The target was a GIY-YIG domain-containing protein from Eubacteriales.

Target sequence: MNQVYSKHSYNIYKVSDGYIVHNTVKDFQKGHTHLNSFKSAKYLIDLAVHRSVPYHLDRYRLISLSRITDDEEYRAKILELVGNKKNKLNYVNSIRKCG

Starting minibinder sequence: DKELRQDLRNALEDIEELMELFLREERKRGGISEKLKEKAVNAMEKEFEERIENQRAFHLAIGDDPEEFEKEKARFEKKLAKAIEEFKRELEKI

All structures and binding effects described here were computed, and it would take experiments to confirm them.

The first step changed the binder's methionine 44 to phenylalanine, asparagine 54 to serine and isoleucine 62 to threonine, all in helix 2. Met44 had grazed target Ile95, Asn54 had hydrogen-bonded to target His56, and Ile62 had rested against target Lys39 and Tyr43. The variant was predicted to bind less avidly than the reference, meaning the best design so far, here the starting one. Phe44 met target Tyr91 and Ile95, and Ser54 and Thr62 both made hydrogen bonds, but binder Asp14 lost its salt bridge to target Lys88. No single substitution could be blamed.

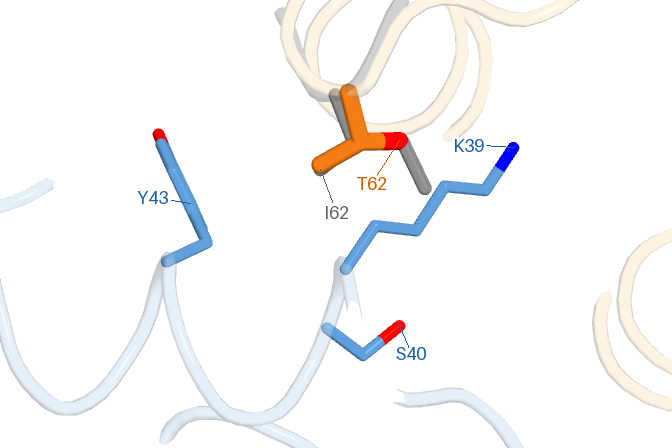
Isoleucine 62 to threonine, with the old side chain gray, the new one orange, and target Lys39, Ser40 and Tyr43 blue. These views use one predicted model apiece and draw its polar contacts as dashes; the text goes by what most predictions agree on, which may be fewer bonds.

Step 2 changed asparagine 10 to glycine in helix 1, where Asn10 had made no lasting contact with the target. With glycine introduced, predicted binding held about steady, and the reference was retained. Gly10 made no lasting contact either, suggesting that the side chain contributed little in this design.

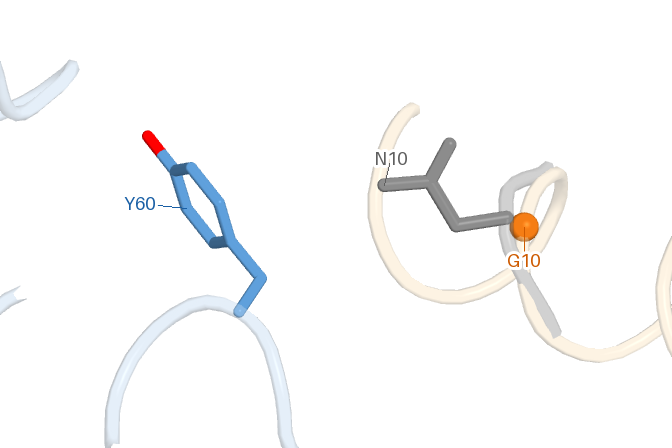
Asparagine 10 to glycine, shown with target Tyr60.

Step 3 changed asparagine 54 to tyrosine, replacing the amide that had bonded to target His56. The computed call was greatly weakened binding relative to the reference. Tyr54 lay against target His56, Asp58 and Lys85, and hydrogen-bonded to Lys85 in place of His56. Despite its wider reach, a bulky ring may have fitted poorly beside the target's His56 loop.

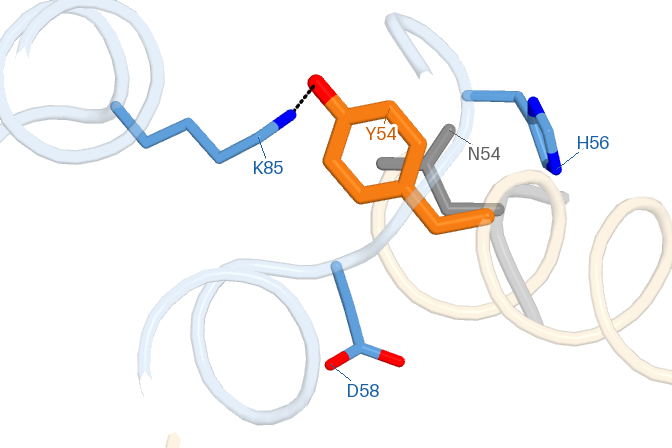
Asparagine 54 to tyrosine, with target His56, Asp58 and Lys85.

Step 4 changed glutamate 3 to histidine in helix 1. Glu3 had touched target Asn36, hydrogen-bonded to target Ser37 and Ser40, and formed a salt bridge with target Arg61. The substitution was expected to leave the binder holding far less tightly. His3 merely leaned on Asn36 and Ser37, probably because it could not replace a carboxylate that accepted hydrogen bonds while pairing with arginine.

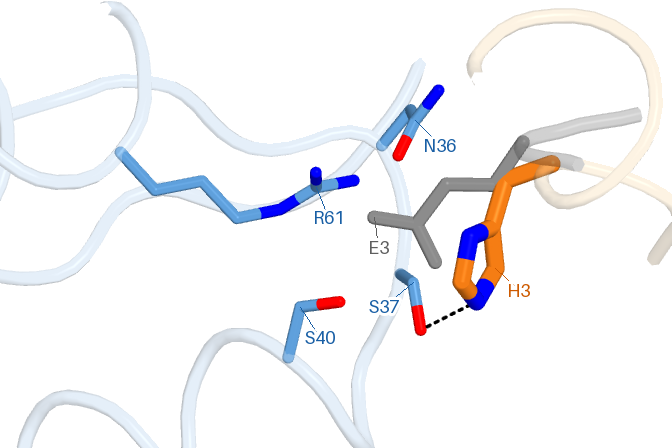
Glutamate 3 to histidine, with target Asn36, Ser37, Ser40 and Arg61.

Step 5 combined glutamate 3 to methionine, aspartate 7 to asparagine and leucine 21 to glutamate in helix 1. Both original acids had paired with target Arg61, while Leu21 had nestled against target Lys88, Leu89 and Val92. With these on the binder, modelled binding was sharply down against the reference. The binder could not be placed reliably, so its new contacts were unknown. Removing Arg61's partners and putting charge on a greasy patch were both plausible causes.

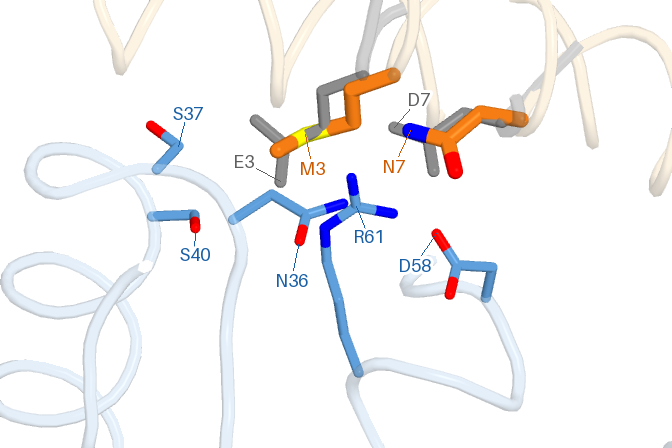
Glutamate 3 to methionine and aspartate 7 to asparagine, with target Ser37, Ser40, Asp58 and Arg61.

Step 6 changed glutamate 17 to tryptophan in helix 1, leucine 36 to phenylalanine in helix 2 and aspartate 64 to glutamine in a loop. Glu17 and Asp64 had formed salt bridges with target Lys88 and Lys39, respectively, and Leu36 had touched target Ile95 and Arg96. This variant was predicted to bind far less avidly than the reference. Trp17 lay against Lys88, Phe36 kept only Arg96, and Gln64 found no stable partner. The lost charge pairs may have mattered, though neither was tested alone.

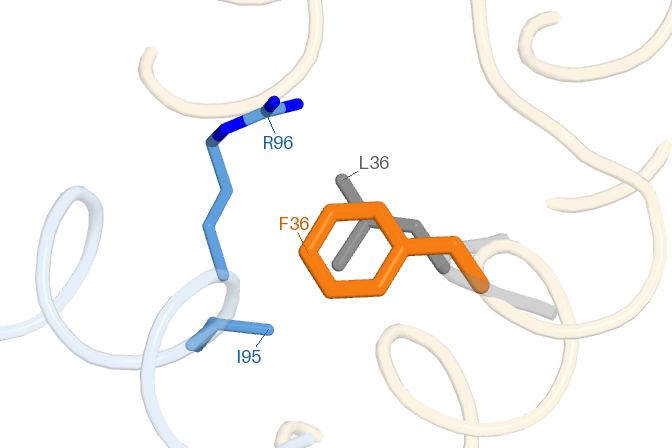
Leucine 36 to phenylalanine, with target Ile95 and Arg96.

Step 7 changed the binder's glutamate 3 to serine, glutamate 26 to tryptophan and lysine 39 to isoleucine. In helix 1, Glu3 had paired with target Arg61 and Glu26 with target Arg96; in helix 2, Lys39 had bonded to the backbone of target Ile95 and Cys98. Introducing them gave much looser predicted binding. Trp26 settled against Ile95 and Arg96, but Ser3 and Ile39 scarcely reached the target. Losing the Glu3 network probably contributed, as in step 4.

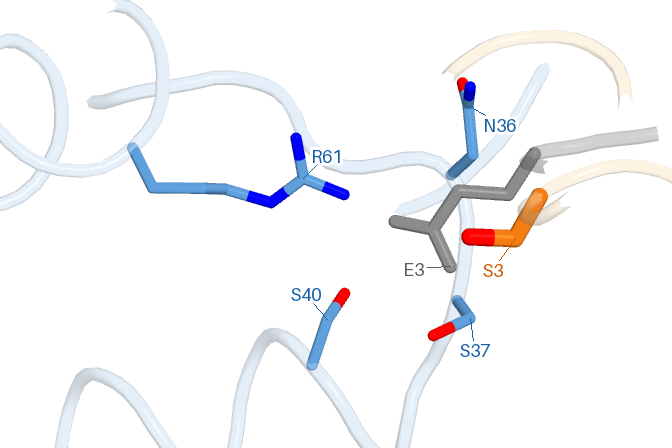
Glutamate 3 to serine, with target Asn36, Ser37, Ser40 and Arg61.

Step 8 changed the binder's leucine 21 to phenylalanine, lysine 39 to leucine and asparagine 54 to glutamine. On the target, the leucine had touched Lys88, Leu89 and Val92, the lysine Ile95 and Cys98, and the asparagine His56. The computed call was improved binding, and all three substitutions entered the reference. Phe21 kept the same partners, Leu39 touched Cys98, and Gln54 lay along target His56, Leu57 and Asp58, hydrogen-bonding to the Leu57 backbone. A broader hydrophobic face or a longer-reaching amide could have helped, but their effects were not separated.

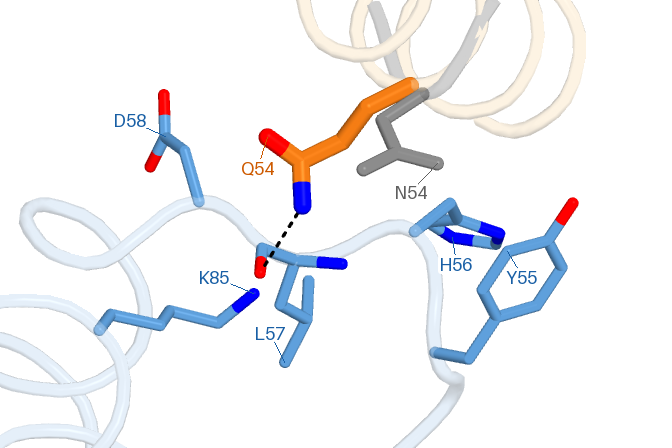
Asparagine 54 to glutamine, with target His56, Leu57 and Asp58.

Step 9 changed alanine 57 to histidine in helix 2, where the methyl group had sat against target His56. This was expected to leave the binder attached far less tightly than the new reference. Binder His57 still touched that histidine, but binder Gln54 lost its hold on target Leu57, suggesting that the larger side chain crowded the loop.

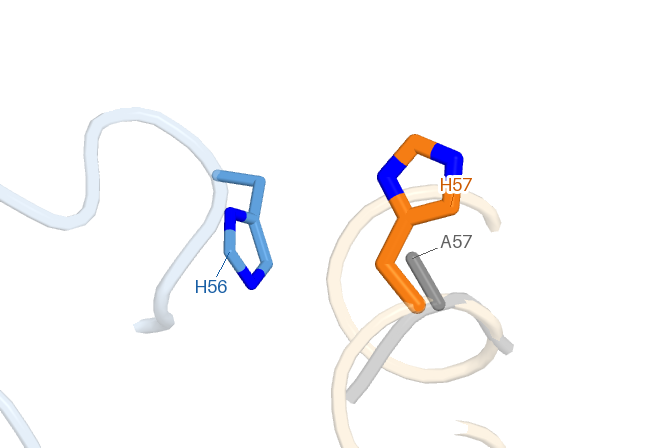
Alanine 57 to histidine, beside target His56.

Step 10 changed glutamine 54 to phenylalanine, replacing the side chain that had run along target His56, Leu57 and Asp58. With this ring on the binder, predicted binding fell steeply. Phe54 touched only His56 and could not hydrogen-bond to the Leu57 backbone. Together with the earlier tyrosine, it suggested that this site preferred a slender amide to an aromatic ring.

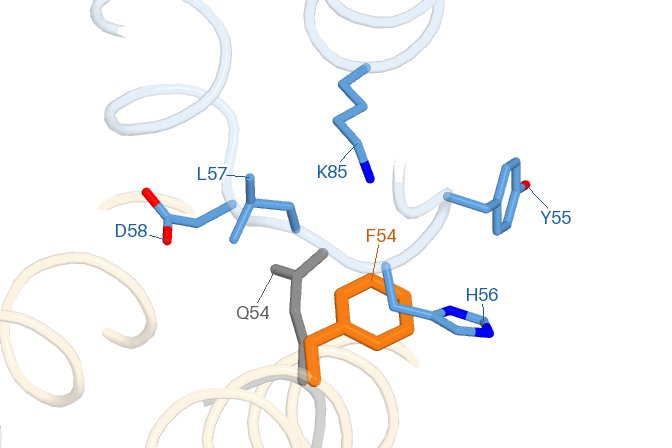
Glutamine 54 to phenylalanine, with target His56, Leu57 and Asp58.

Step 11 changed leucine 18 to proline and glutamate 26 to asparagine in helix 1, and alanine 43 to isoleucine in helix 2. Leu18 had touched target Lys88 and Tyr91, Glu26 target Arg96, and Ala43 target Tyr91 and Ile95. The variant was predicted to bind less avidly than the reference. The binder shifted, bringing Pro18 to target Asn87 and Leu89, Asn26 to target Asn93, and Ile43 to the patch formerly held by binder Phe21. Helix distortion by proline or crowding by isoleucine might have driven the move.

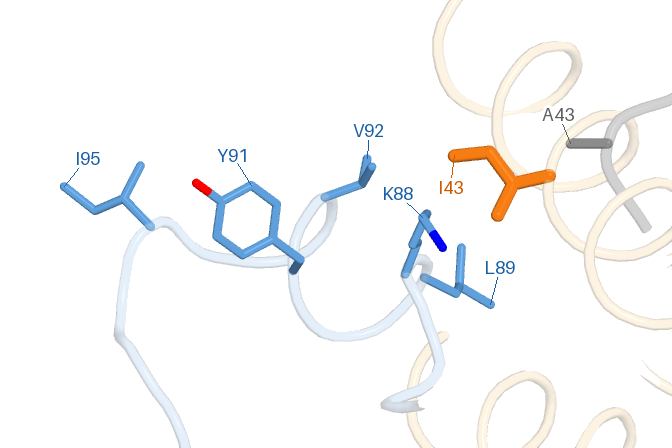
Alanine 43 to isoleucine, with target Lys88, Leu89, Tyr91, Val92 and Ile95.

Step 12 changed phenylalanine 21 to asparagine, where the ring had covered target Lys88, Leu89 and Val92. Once it was introduced, modelled binding became much looser. Asn21 made no persistent contact, and the distant binder Gln54 lost its bond to target Leu57. A short polar side chain apparently could not cover this nonpolar surface as leucine or phenylalanine had.

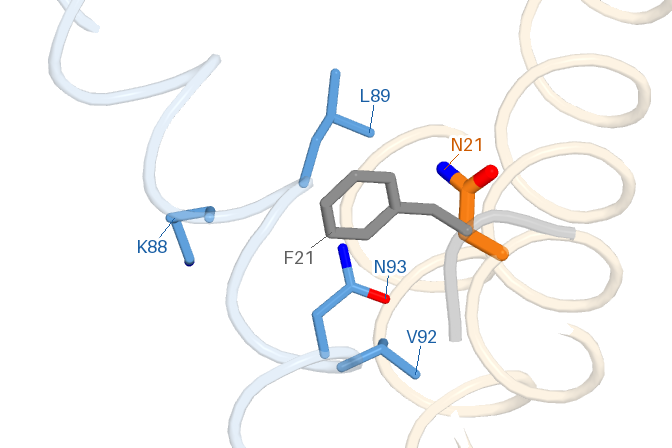
Phenylalanine 21 to asparagine, with target Lys88, Leu89, Val92 and Asn93.

Step 13 changed asparagine 10 to glutamate; in the current reference, Asn10 had rested on target Tyr60. The computed call was greatly weakened binding. Glu10 only brushed Tyr60, and binder Gln54 came away from target Leu57. Since glycine had been tolerated in the starting design, the added charge seemed a likelier cause than the missing amide, though the contacts did not settle this.

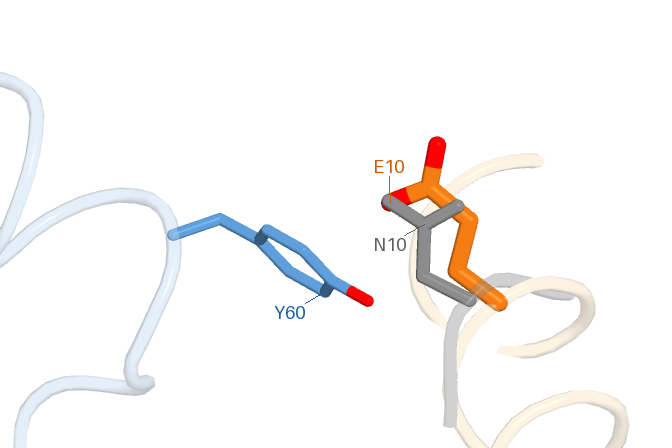
Asparagine 10 to glutamate, beside target Tyr60.

Step 14 changed phenylalanine 58 to tyrosine in helix 2, where the ring had sat among target Ser40, Tyr43, His56, Leu57 and Arg61. This was expected to leave the binder holding more tightly, and the variant became the reference. Tyr58 kept those neighbours and gained a hydrogen bond to Ser40. Its hydroxyl probably added a polar anchor while the ring preserved the fit.

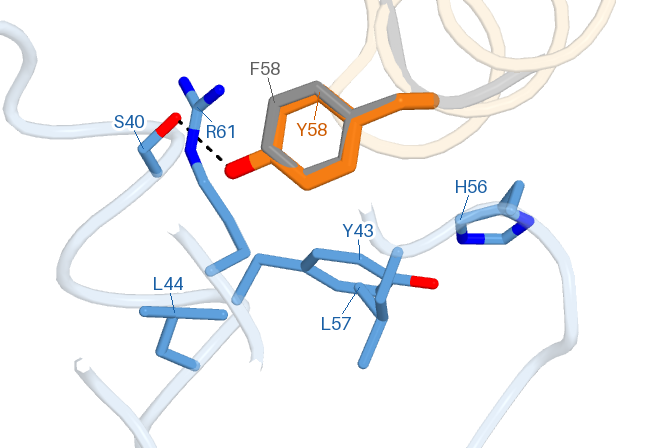
Phenylalanine 58 to tyrosine, with target Ser40, Tyr43, His56, Leu57 and Arg61.

Step 15 changed aspartate 14 to tryptophan and leucine 18 to tyrosine in helix 1, along with glutamine 54 to lysine. Asp14 had paired with target Arg59, Leu18 had touched target Lys88 and Tyr91, and Gln54 had bonded to target Leu57. With these on the binder, predicted binding was far below the reference. Tyr18 kept the leucine's partners, but Trp14 found none, and Lys54 lost the backbone bond and approached target Lys85. The broken salt bridge and repulsion between the lysines may both have contributed.

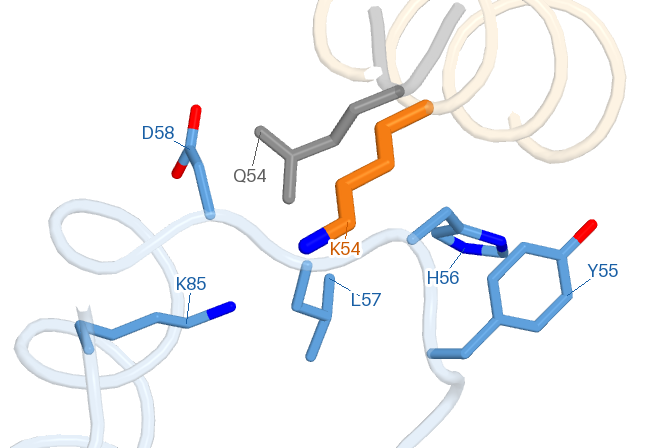
Glutamine 54 to lysine, with target His56, Leu57, Asp58 and Lys85.

Step 16 changed tyrosine 58 to isoleucine. Tyr58 had bonded to target Ser40 and touched target Tyr43, His56, Leu57 and Arg61. The variant was predicted to bind far less avidly than the reference. Ile58 contacted target Leu57, Asp58 and Arg61 but missed Ser40, Tyr43 and His56. The short, branched side chain probably could not span a site that both aromatic residues had filled.

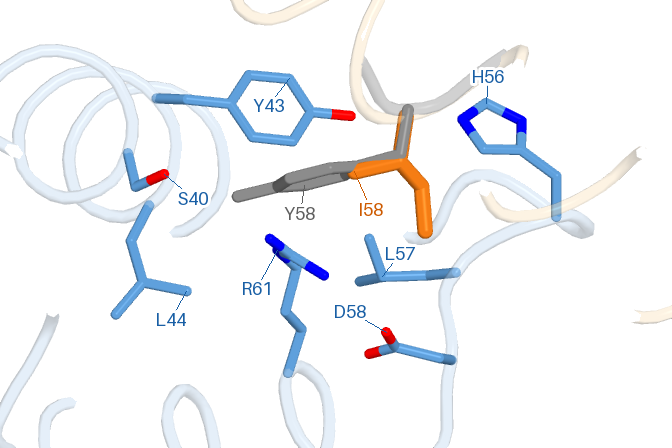
Tyrosine 58 to isoleucine, with target Ser40, Tyr43, His56, Leu57, Asp58 and Arg61.

Step 17 changed glutamine 55 to threonine in helix 2, where Gln55 had hydrogen-bonded to target Asp58. Introducing threonine gave looser predicted binding, so the reference stood. Thr55 had no stable partner on the target, most likely because it was too short to reach the aspartate.

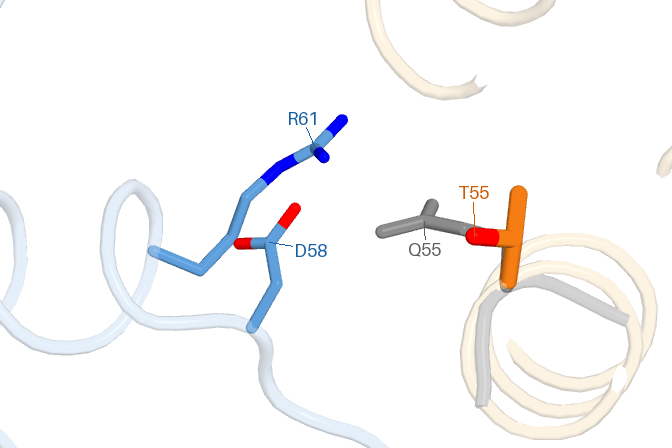
Glutamine 55 to threonine, with target Asp58 and Arg61.

The best design overall came from step 14 and was predicted to bind far better than the start, with a confidently modelled interface. It carried leucine 21 to phenylalanine, lysine 39 to leucine, asparagine 54 to glutamine and phenylalanine 58 to tyrosine.

Final sequence: DKELRQDLRNALEDIEELMEFFLREERKRGGISEKLKELAVNAMEKEFEERIEQQRAYHLAIGDDPEEFEKEKARFEKKLAKAIEEFKRELEKI

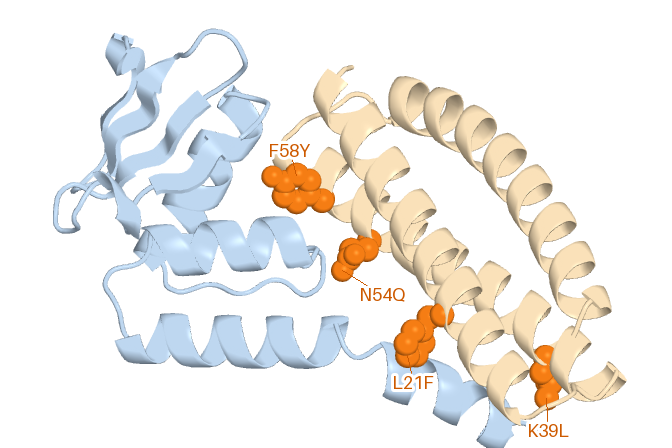
The final complex, with the target pale blue, the binder pale orange and the side chains that differ from the start as orange spheres.

The predictions favored a binder that met the target's basic residues with acids. Support was clearest for binder Glu3, which engaged target Ser37, Ser40 and Arg61. Binder Asp7, Asp14, Glu17, Glu26 and Asp64 paired with target Arg61, Arg59, Lys88, Arg96 and Lys39, respectively, but were changed only in combinations. Along the target helix bearing Leu89, Tyr91, Val92 and Ile95, the favored surface was hydrophobic, with binder Phe21 accompanied by Leu18, Phe22, Leu36 and Ala43. Around the target's His56 loop, the predictions favored an aromatic residue at binder position 58, preferably tyrosine, hydrogen-bonding glutamines at 54 and 55, and a small alanine at 57. They argued against removing the binder's acid at 3, adding one at 10, making 21 polar, placing rings at 54 or 57, and shortening the side chains at 55 or 58.